The target is a Rieske domain-containing protein from Nitrososphaerota: MPRNHILHRICSSEKIKDNTFQLFTVDDTDIVVGRRNGKLFAFNNSCPHRGASLSKGELKEDNIVCYMHGYEFNVFTGKLENMKSWKKQDTWLEQNPEWRKAGDLVLYPVSEKNGSIFVDI

The starting binder is a 116-residue nanobody: EVQLVESGGGLVQPGRSLTLSCAASGFDVDDYDMGWYRQAPGKQRELVAAISGGLTAYADSVKGRFTISRDNAKNSIYLQMNSLRPEDTALYYCAAANYMVDGTYWGQGTQVTVSS

In silico complex, binder last:
Amino acid sequence: MPRNHILHRICSSEKIKDNTFQLFTVDDTDIVVGRRNGKLFAFNNSCPHRGASLSKGELKEDNIVCYMHGYEFNVFTGKLENMKSWKKQDTWLEQNPEWRKAGDLVLYPVSEKNGSIFVDI
Amino acid sequence: EVQLVESGGGLVQPGRSLTLSCAASGFDVDDYDMGWYRQAPGKQRELVAAISGGLTAYADSVKGRFTISRDNAKNSIYLQMNSLRPEDTALYYCAAANYMVDGTYWGQGTQVTVSS
Repeated sequence: MPRNHILHRICSSEKIKDNTFQLFTVDDTDIVVGRRNGKLFAFNNSCPHRGASLSKGELKEDNIVCYMHGYEFNVFTGKLENMKSWKKQDTWLEQNPEWRKAGDLVLYPVSEKNGSIFVDI
Repeated sequence: EVQLVESGGGLVQPGRSLTLSCAASGFDVDDYDMGWYRQAPGKQRELVAAISGGLTAYADSVKGRFTISRDNAKNSIYLQMNSLRPEDTALYYCAAANYMVDGTYWGQGTQVTVSS
């Protein structure tokens, strides 16, 4: 199903500091809205890999890093940039190819107008 | 303090069922990949079942007989073991891991013994 394509006011511009991001719930959709070097980004909160909350991750340059498996996605293009296969001692993670599969971020158009941030969902 | 406490093991006859429980404290099970491992005498510890987000995986030897589940309200995972066989005899461990934490958290294990 296509998205609803409804423009939503998320917050005041001042709420999103440079090089930060925050979780917002818009209707039934959790999204991450953030700013990197002055540029806004918005994407679905669900990690394309296993559905972990990307809002619990960290921003590394232009990439959001998922806290569960360390997959990195570019916040502006949505592209999976690093599909890390990490292995901690005695872990079972990332040994099965089906566990490694991930898509790209689901991005939303984001804009700033009159001191407010809007997202097209 | 992080703890994983397994329970539900015991001695059962072949073909019977057991349910193992693992209660977690010090973290939310929903923030981790969770799994059950087992170690039989003289063998290396092996993955039995895992749950990550909405996906599950099983060792071939238990597929169709064992089911892993997660209950976030009780901060626990479970292993339903049906049609038990003597080769399922092992010490069963609960484990938790994710990328942000160094190492794997392990429980102390619960013994399952299947014998006629």

The site centres on a target loop carrying Tyr67, Met68 and His69. Around it lie a hydrophobic surface of Trp86, Trp92, Leu93 and Trp99, and the basic side chains of Arg50, Lys56, Lys87 and Lys88. Numbering is sequential along each chain and follows no antibody scheme. Nothing here has been measured: the structures and all changes in binding are a model's predictions.

In the starting design, our first reference, CDR3 residues Tyr99 and Met100 pair their backbone with that loop. CDR1 contributes Asp31 and Asp33, while CDR2 and framework Leu47 cover part of the hydrophobic surface.

The first mutant is Asp33→Val, in CDR1, and predicted affinity falls. The aspartate hydrogen-bonds to target His69 and lies against target Leu93. Valine cannot make that bond, which is the likely cost, although the model cannot place the mutant reliably enough to show it.

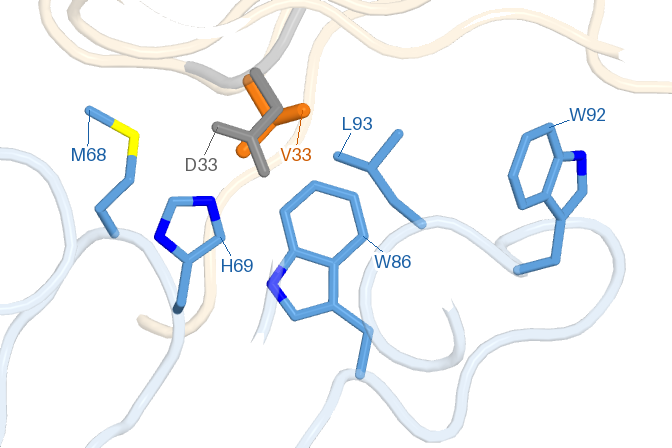
Asp33→Val near target Met68, His69 and Leu93, with the old side chain gray, the new one orange and target residues blue. Dashes in these pictures mark polar contacts in a single prediction; the discussion ignores those that don't recur across predictions.

With Gly53→Asp/Asn98→Val/Met100→Val/Val101→Asp, predicted affinity is lower. In the reference, Gly53 of CDR2 grazes target Arg50, and the three CDR3 residues between them hold target Tyr67, Met68 and Lys88. The mutant has no dependable binding geometry. Disturbing CDR3 where it meets the central loop is a plausible cause, but no single edit can be blamed.

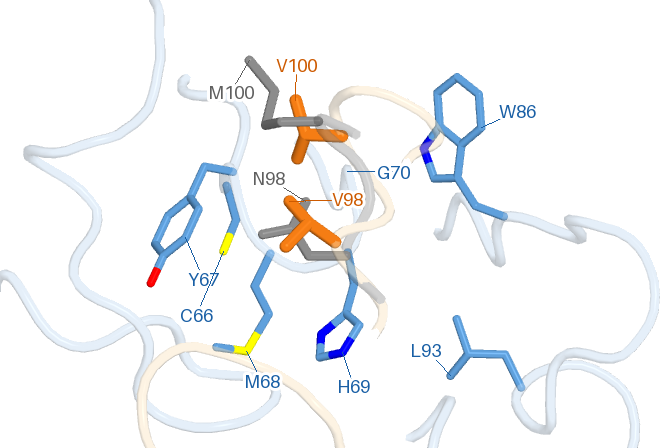
Met100→Val and Asn98→Val, with target Tyr67, Met68, His69 and Trp86.

Ala57→Glu, in CDR2, leaves predicted affinity about where it was. Alanine rests on target Trp99, whereas glutamate lies against target Trp92 and hydrogen-bonds to target Asn96. The exchange appears to be an even one, and the edit is not kept.

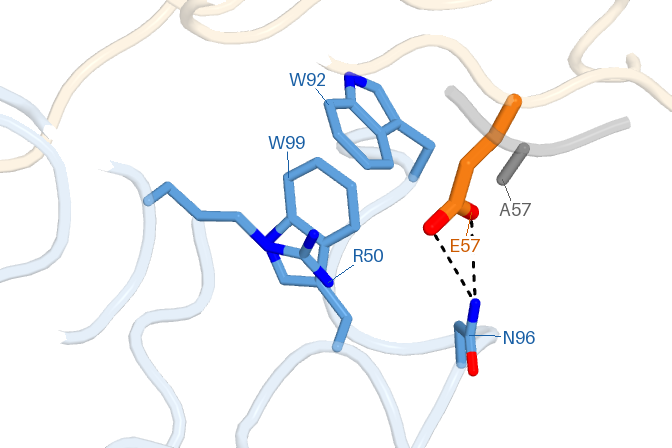
Ala57→Glu among target Arg50, Trp92, Asn96 and Trp99.

Predicted affinity falls for Leu55→Asp/Asn98→Leu. Leu55 in CDR2 leans on target Arg50, and Asn98 in CDR3 on target Tyr67 and Met68. One might expect aspartate to pair with the arginine, but no trustworthy complex emerges to support that, and the two edits cannot be separated.

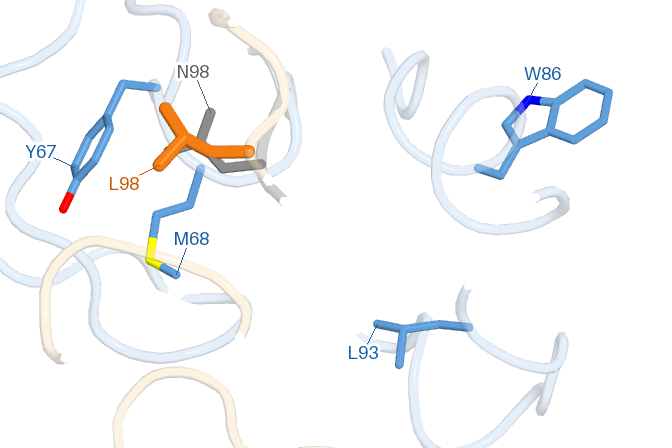
Asn98→Leu beside target Tyr67, Met68, Trp86 and Leu93.

Asp31→Trp, in CDR1, lowers predicted affinity. Asp31 forms a salt bridge with target Lys56 and a hydrogen bond with target Tyr67. An indole offers no charge to the lysine, and since the mutant's placement is uncertain, there is no sign of anything making up the loss in this background.

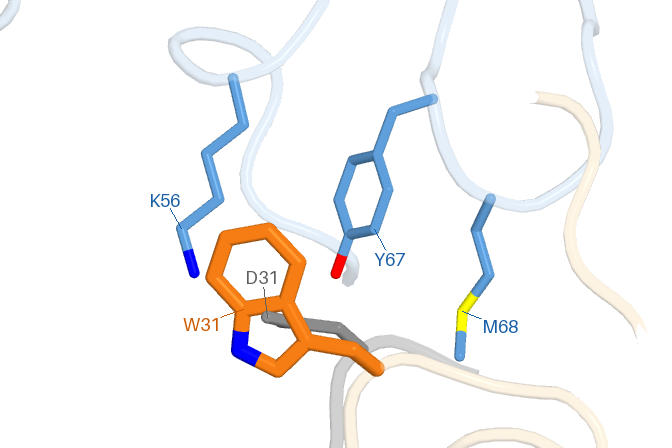
Asp31→Trp with target Lys56, Tyr67 and Met68.

The CDR1 mutant Asp33→Gly/Gly35→Met has lower predicted affinity. Glycine removes the side chain that bonds to target His69, and methionine adds bulk at a position with no lasting target contact. The model settles on no clear complex. The result agrees with the valine mutant in suggesting that Asp33 matters, though Met35 may contribute.

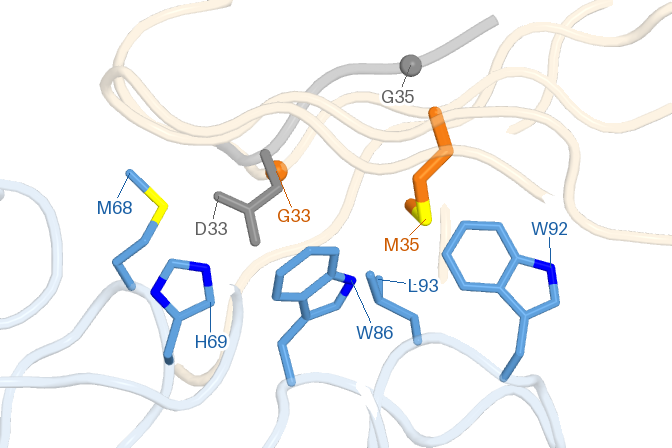
Asp33→Gly/Gly35→Met near target His69, Trp86, Trp92 and Leu93.

For Tyr32→Asp/Val101→Ile, predicted affinity falls steeply. Tyr32 in CDR1 only brushes target Met68, and Val101 in CDR3 bonds to target Lys88 through its backbone, so these contacts do not explain so large a loss. The tyrosine may help shape the binder's own loops, but without a reliable mutant structure that remains a guess.

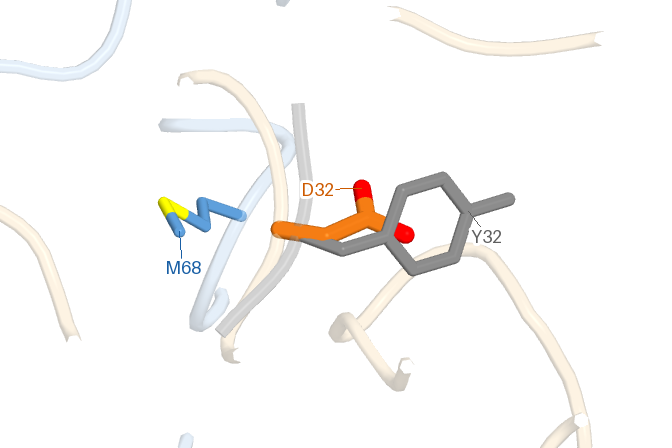
Tyr32→Asp next to target Met68.

With Asp30→Trp/Ser52→Asp/Ala57→Glu/Asn98→Gln, predicted affinity rises. Ser52 in CDR2 simply rests on target Trp99. Asp52 keeps that contact and, on the target, adds a salt bridge and a backbone hydrogen bond with Arg50, hydrogen bonds to His69 and Trp99, and packing with Leu93. A carboxylate suits this cluster of positive charge and hydrogen-bond donors.

Of the other edits, Glu57 lies against target Leu93, Gln98 stays on target Tyr67 and Met68, and Trp30 in CDR1 just reaches that methionine. Binder Met100 also picks up target Gly57. Asp52 looks the most persuasive, but it is never tested alone. All four edits pass into the new reference.

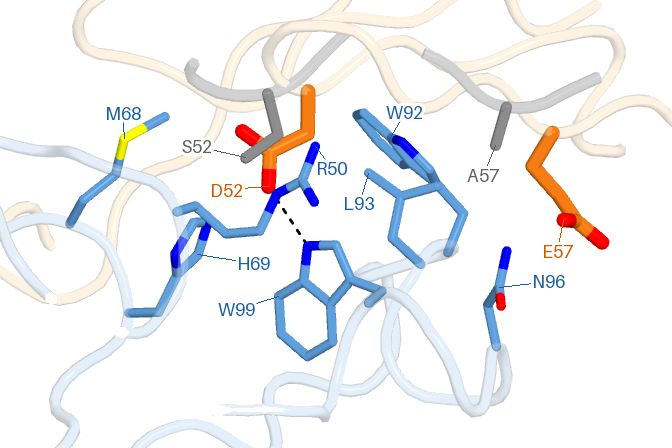
Ser52→Asp and Ala57→Glu, with target Arg50, His69, Leu93 and Trp99.

Asp31→Trp, made on this reference, leaves predicted affinity essentially unchanged. The bonds to target Lys56 and Tyr67 go, but the indole settles against target Gly51, Ala52 and Met68. That packing presumably repays the loss here, though the same edit was costly in the starting design, so a position's tolerance can depend on the rest of the binder. Asp31 stays.

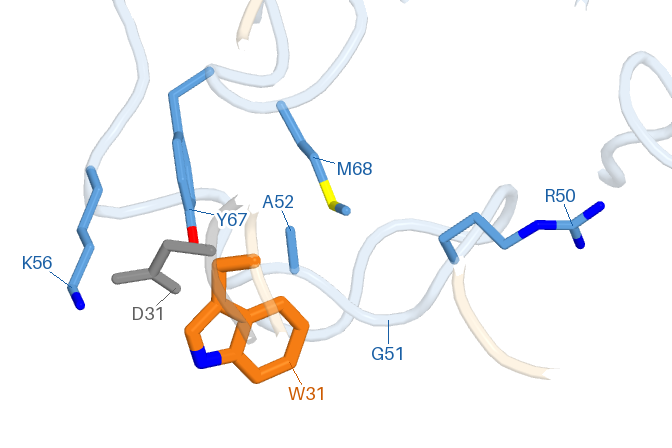
Asp31→Trp among target Gly51, Ala52, Lys56, Tyr67 and Met68.

Predicted affinity is far lower for Met100→Ile/Asp102→Trp, both in CDR3. Methionine stretches across target Gly57, Glu58 and Tyr67. The shorter, branched isoleucine keeps the backbone bond and packing with the tyrosine but loses the other two residues. Position 102 makes no steady contact before or after. Lost reach is a reasonable explanation, although the tryptophan could also upset the loop.

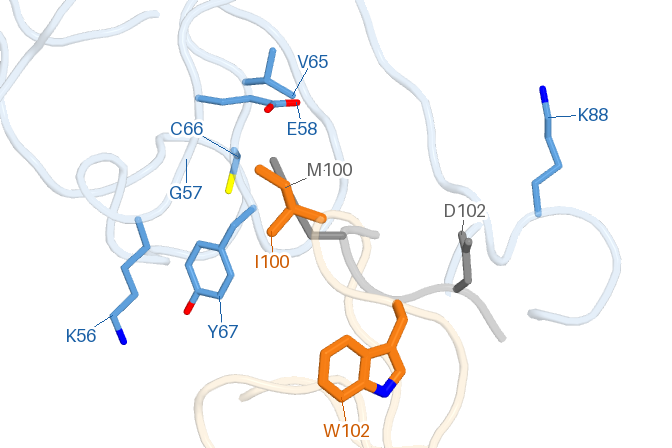
Met100→Ile/Asp102→Trp with target Gly57, Glu58, Tyr67 and Lys88.

Asp102→Asn makes no appreciable difference to predicted affinity. Neither side chain engages the target consistently, so the charge here seems dispensable. Binder Met100 gains a contact with target Val65 to no evident benefit, and the reference stands.

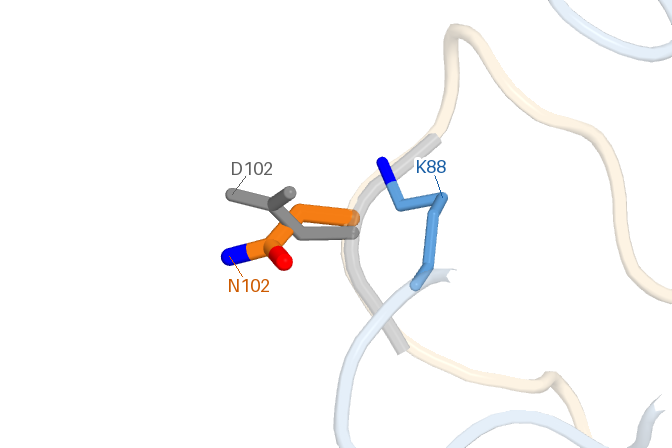
Asp102→Asn and target Lys88.

With Met34→Val, in CDR1, predicted affinity falls. Methionine makes only glancing contact with target Trp92 and valine makes none that persists, which hardly accounts for the result. This position usually points into a nanobody's core, so the smaller residue may support CDR1 less well.

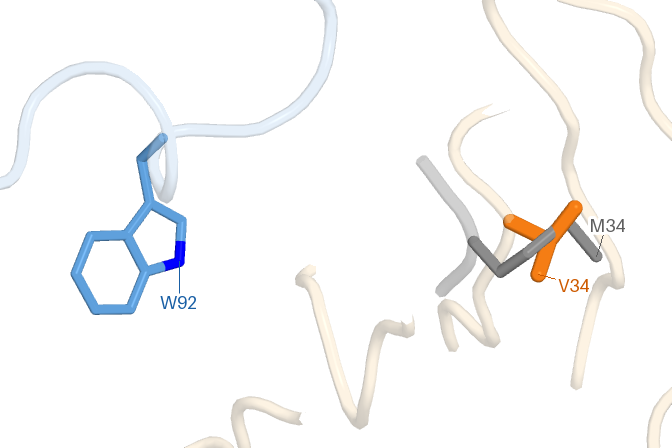
Met34→Val and target Trp92.

Ala50→Leu/Ala97→Glu gives higher predicted affinity. In CDR2, Ala50 touches target Leu93 in the reference, and leucine keeps that contact while extending to target Lys88. In CDR3, position 97 trades packing on target Trp86 for a salt bridge with the same lysine. Binder Asp33 now pairs with that lysine too, and binder Leu47 gains a backbone hydrogen bond to target Trp92.

Meanwhile, binder Asp52 loses its bond to target His69, and binder Leu55 leaves target Trp99. Fuller packing and better charge pairing probably outweigh these losses, though each edit's share is unknown. Both are carried into the reference.

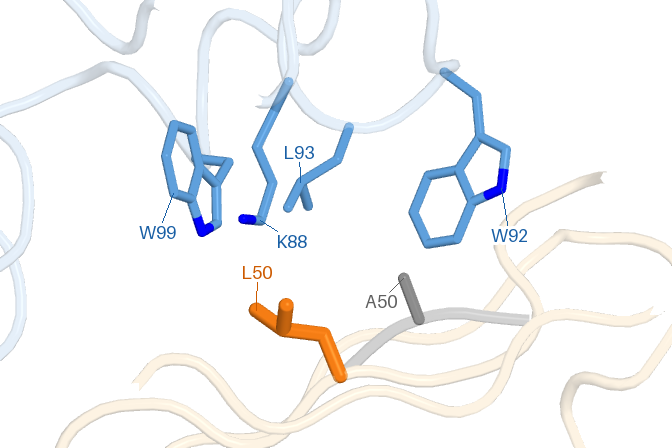
Ala50→Leu among target Lys88, Trp92, Leu93 and Trp99.

Predicted affinity rises with Leu55→Gly. Removing the side chain gives up most of this position's contact with target Arg50, but the binder's neighbouring Gly54 now makes a backbone-to-backbone hydrogen bond with that arginine. Glycine probably lets the CDR2 turn adopt a shape that other residues resist. Further away, binder Gln98 gains packing on target Met68, while binder Asp33 lets go of target Lys88 and binder Asp52 of target His69. This mutant becomes the reference.

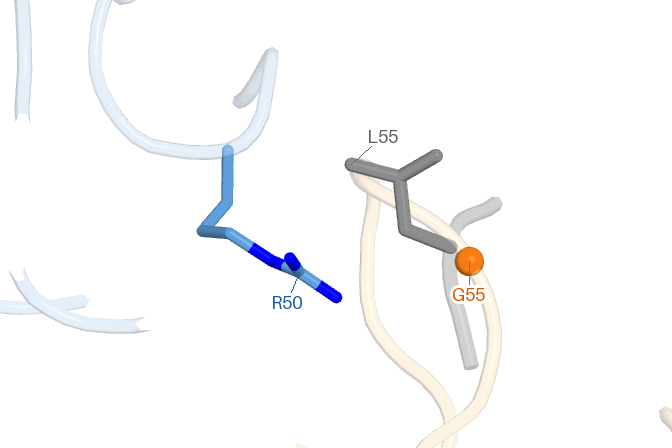
Leu55→Gly beside target Arg50.

After Glu97→Gln, predicted affinity is much the same. In the current reference, the glutamate lies on target Trp86 and its salt bridge has moved to target Lys87. Glutamine keeps the packing without the bridge, suggesting that this ion pair adds little, as is common for solvent-exposed ones. Glu97 is retained.

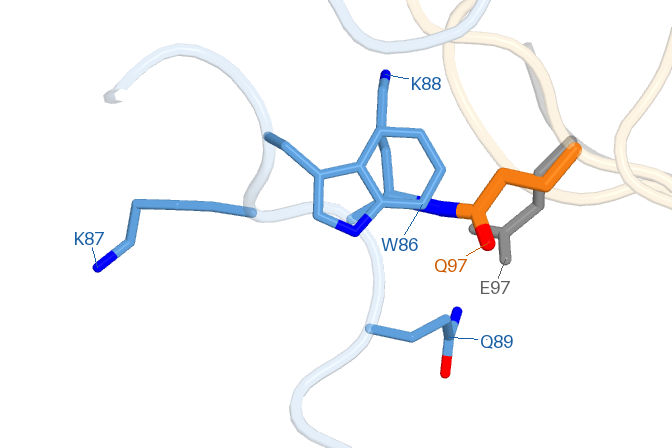
Glu97→Gln with target Trp86, Lys87, Lys88 and Gln89.

Tyr32→Lys/Met100→Val lowers predicted affinity. Lysine, like tyrosine, only skims target Met68. The visible change is at position 100: methionine spans target Gly57, Glu58, Val65 and Tyr67, whereas valine scarcely reaches the tyrosine and loses the backbone bond to it. Binder Asp31 also stops packing on that ring. This points to Met100, although the lysine is not ruled out.

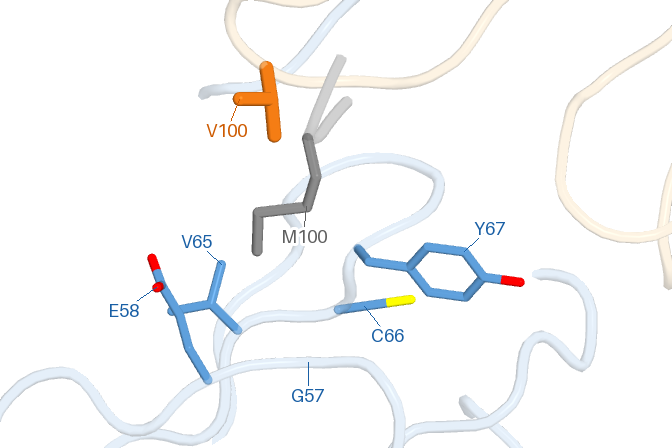
Met100→Val against target Gly57, Glu58, Val65 and Tyr67.

For Asp31→Tyr/Leu50→Trp/Glu97→Leu/Gln98→Val, predicted affinity falls a long way. Tyr31 and Leu97 still touch target Lys56 and Lys87 respectively, but cannot form salt bridges. Val98 loses hold of target Tyr67 and Met68, and Trp50, for all its bulk, finds only target Leu93. Binder Asp33 shifts its packing from target His69 to Met68, and binder Met100 leaves target Val65. New contacts, including a backbone bond from binder Gly53 to target Arg50, evidently do not compensate. The damage may well be cumulative, since earlier mutants gave up either salt bridge alone with little effect in their backgrounds, while no variant isolates these particular edits.

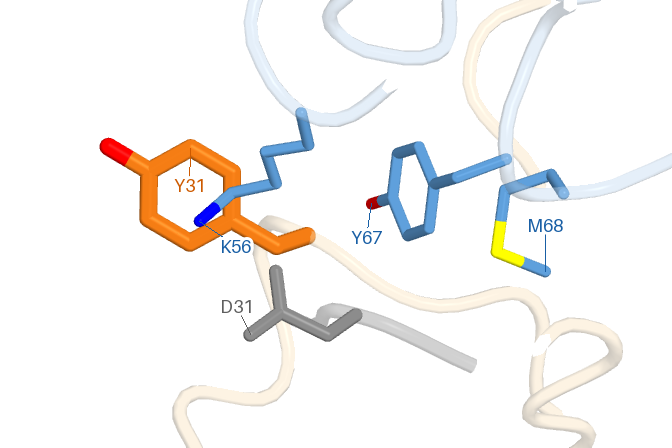
Asp31→Tyr near target Lys56, Tyr67 and Met68.

The best design overall is the reference reached with Leu55→Gly. It carries Asp30→Trp/Ala50→Leu/Ser52→Asp/Leu55→Gly/Ala57→Glu/Ala97→Glu/Asn98→Gln, its interface is modelled with confidence, and its predicted affinity is far higher than that of the start.

Its sequence is: EVQLVESGGGLVQPGRSLTLSCAASGFDVWDYDMGWYRQAPGKQRELVALIDGGGTEYADSVKGRFTISRDNAKNSIYLQMNSLRPEDTALYYCAAEQYMVDGTYWGQGTQVTVSS

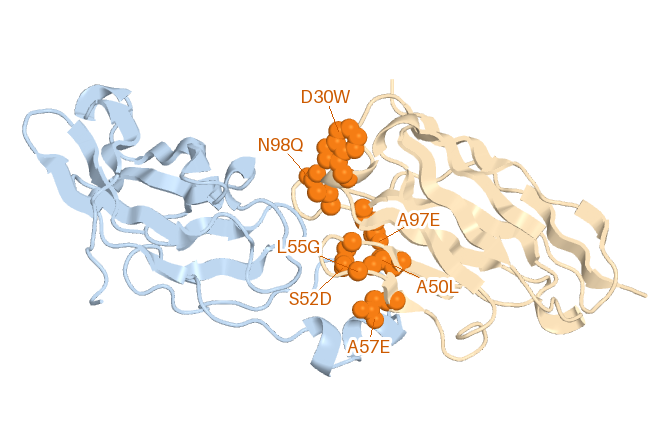
The whole final complex, with the target pale blue, the binder pale orange and side chains that differ from the start as orange spheres.

Against this target, the predictions favor a CDR3 that pairs its backbone with target Tyr67 and Met68. Binder Tyr99 and Met100 provide that pairing, with Gln98 packed alongside. The aromatic ring at 99 covers target Val65, His69, Gly70 and Trp86, while position 100 seems to need a long, unbranched hydrophobic side chain to reach target Gly57 and Glu58.

Around that centre they favor acidic side chains facing the target's donors and positive charges: binder Asp33 at target His69, Asp31 at target Lys56 and Tyr67, and Asp52 and Glu57 at target Arg50. The charge at binder position 97 appears optional, and that at 31 can be traded for packing in some backgrounds. Binder Leu47 and Leu50 suit the surface around target Trp92 and Leu93, and glycine at 55 appears to bring the CDR2 backbone onto target Arg50.

The predictions argue against replacing binder Asp33 or shortening Met34 to valine. On the weaker evidence of combined edits, they also disfavor a β-branched residue at 100, a charged one at 32 and an aliphatic one at 98.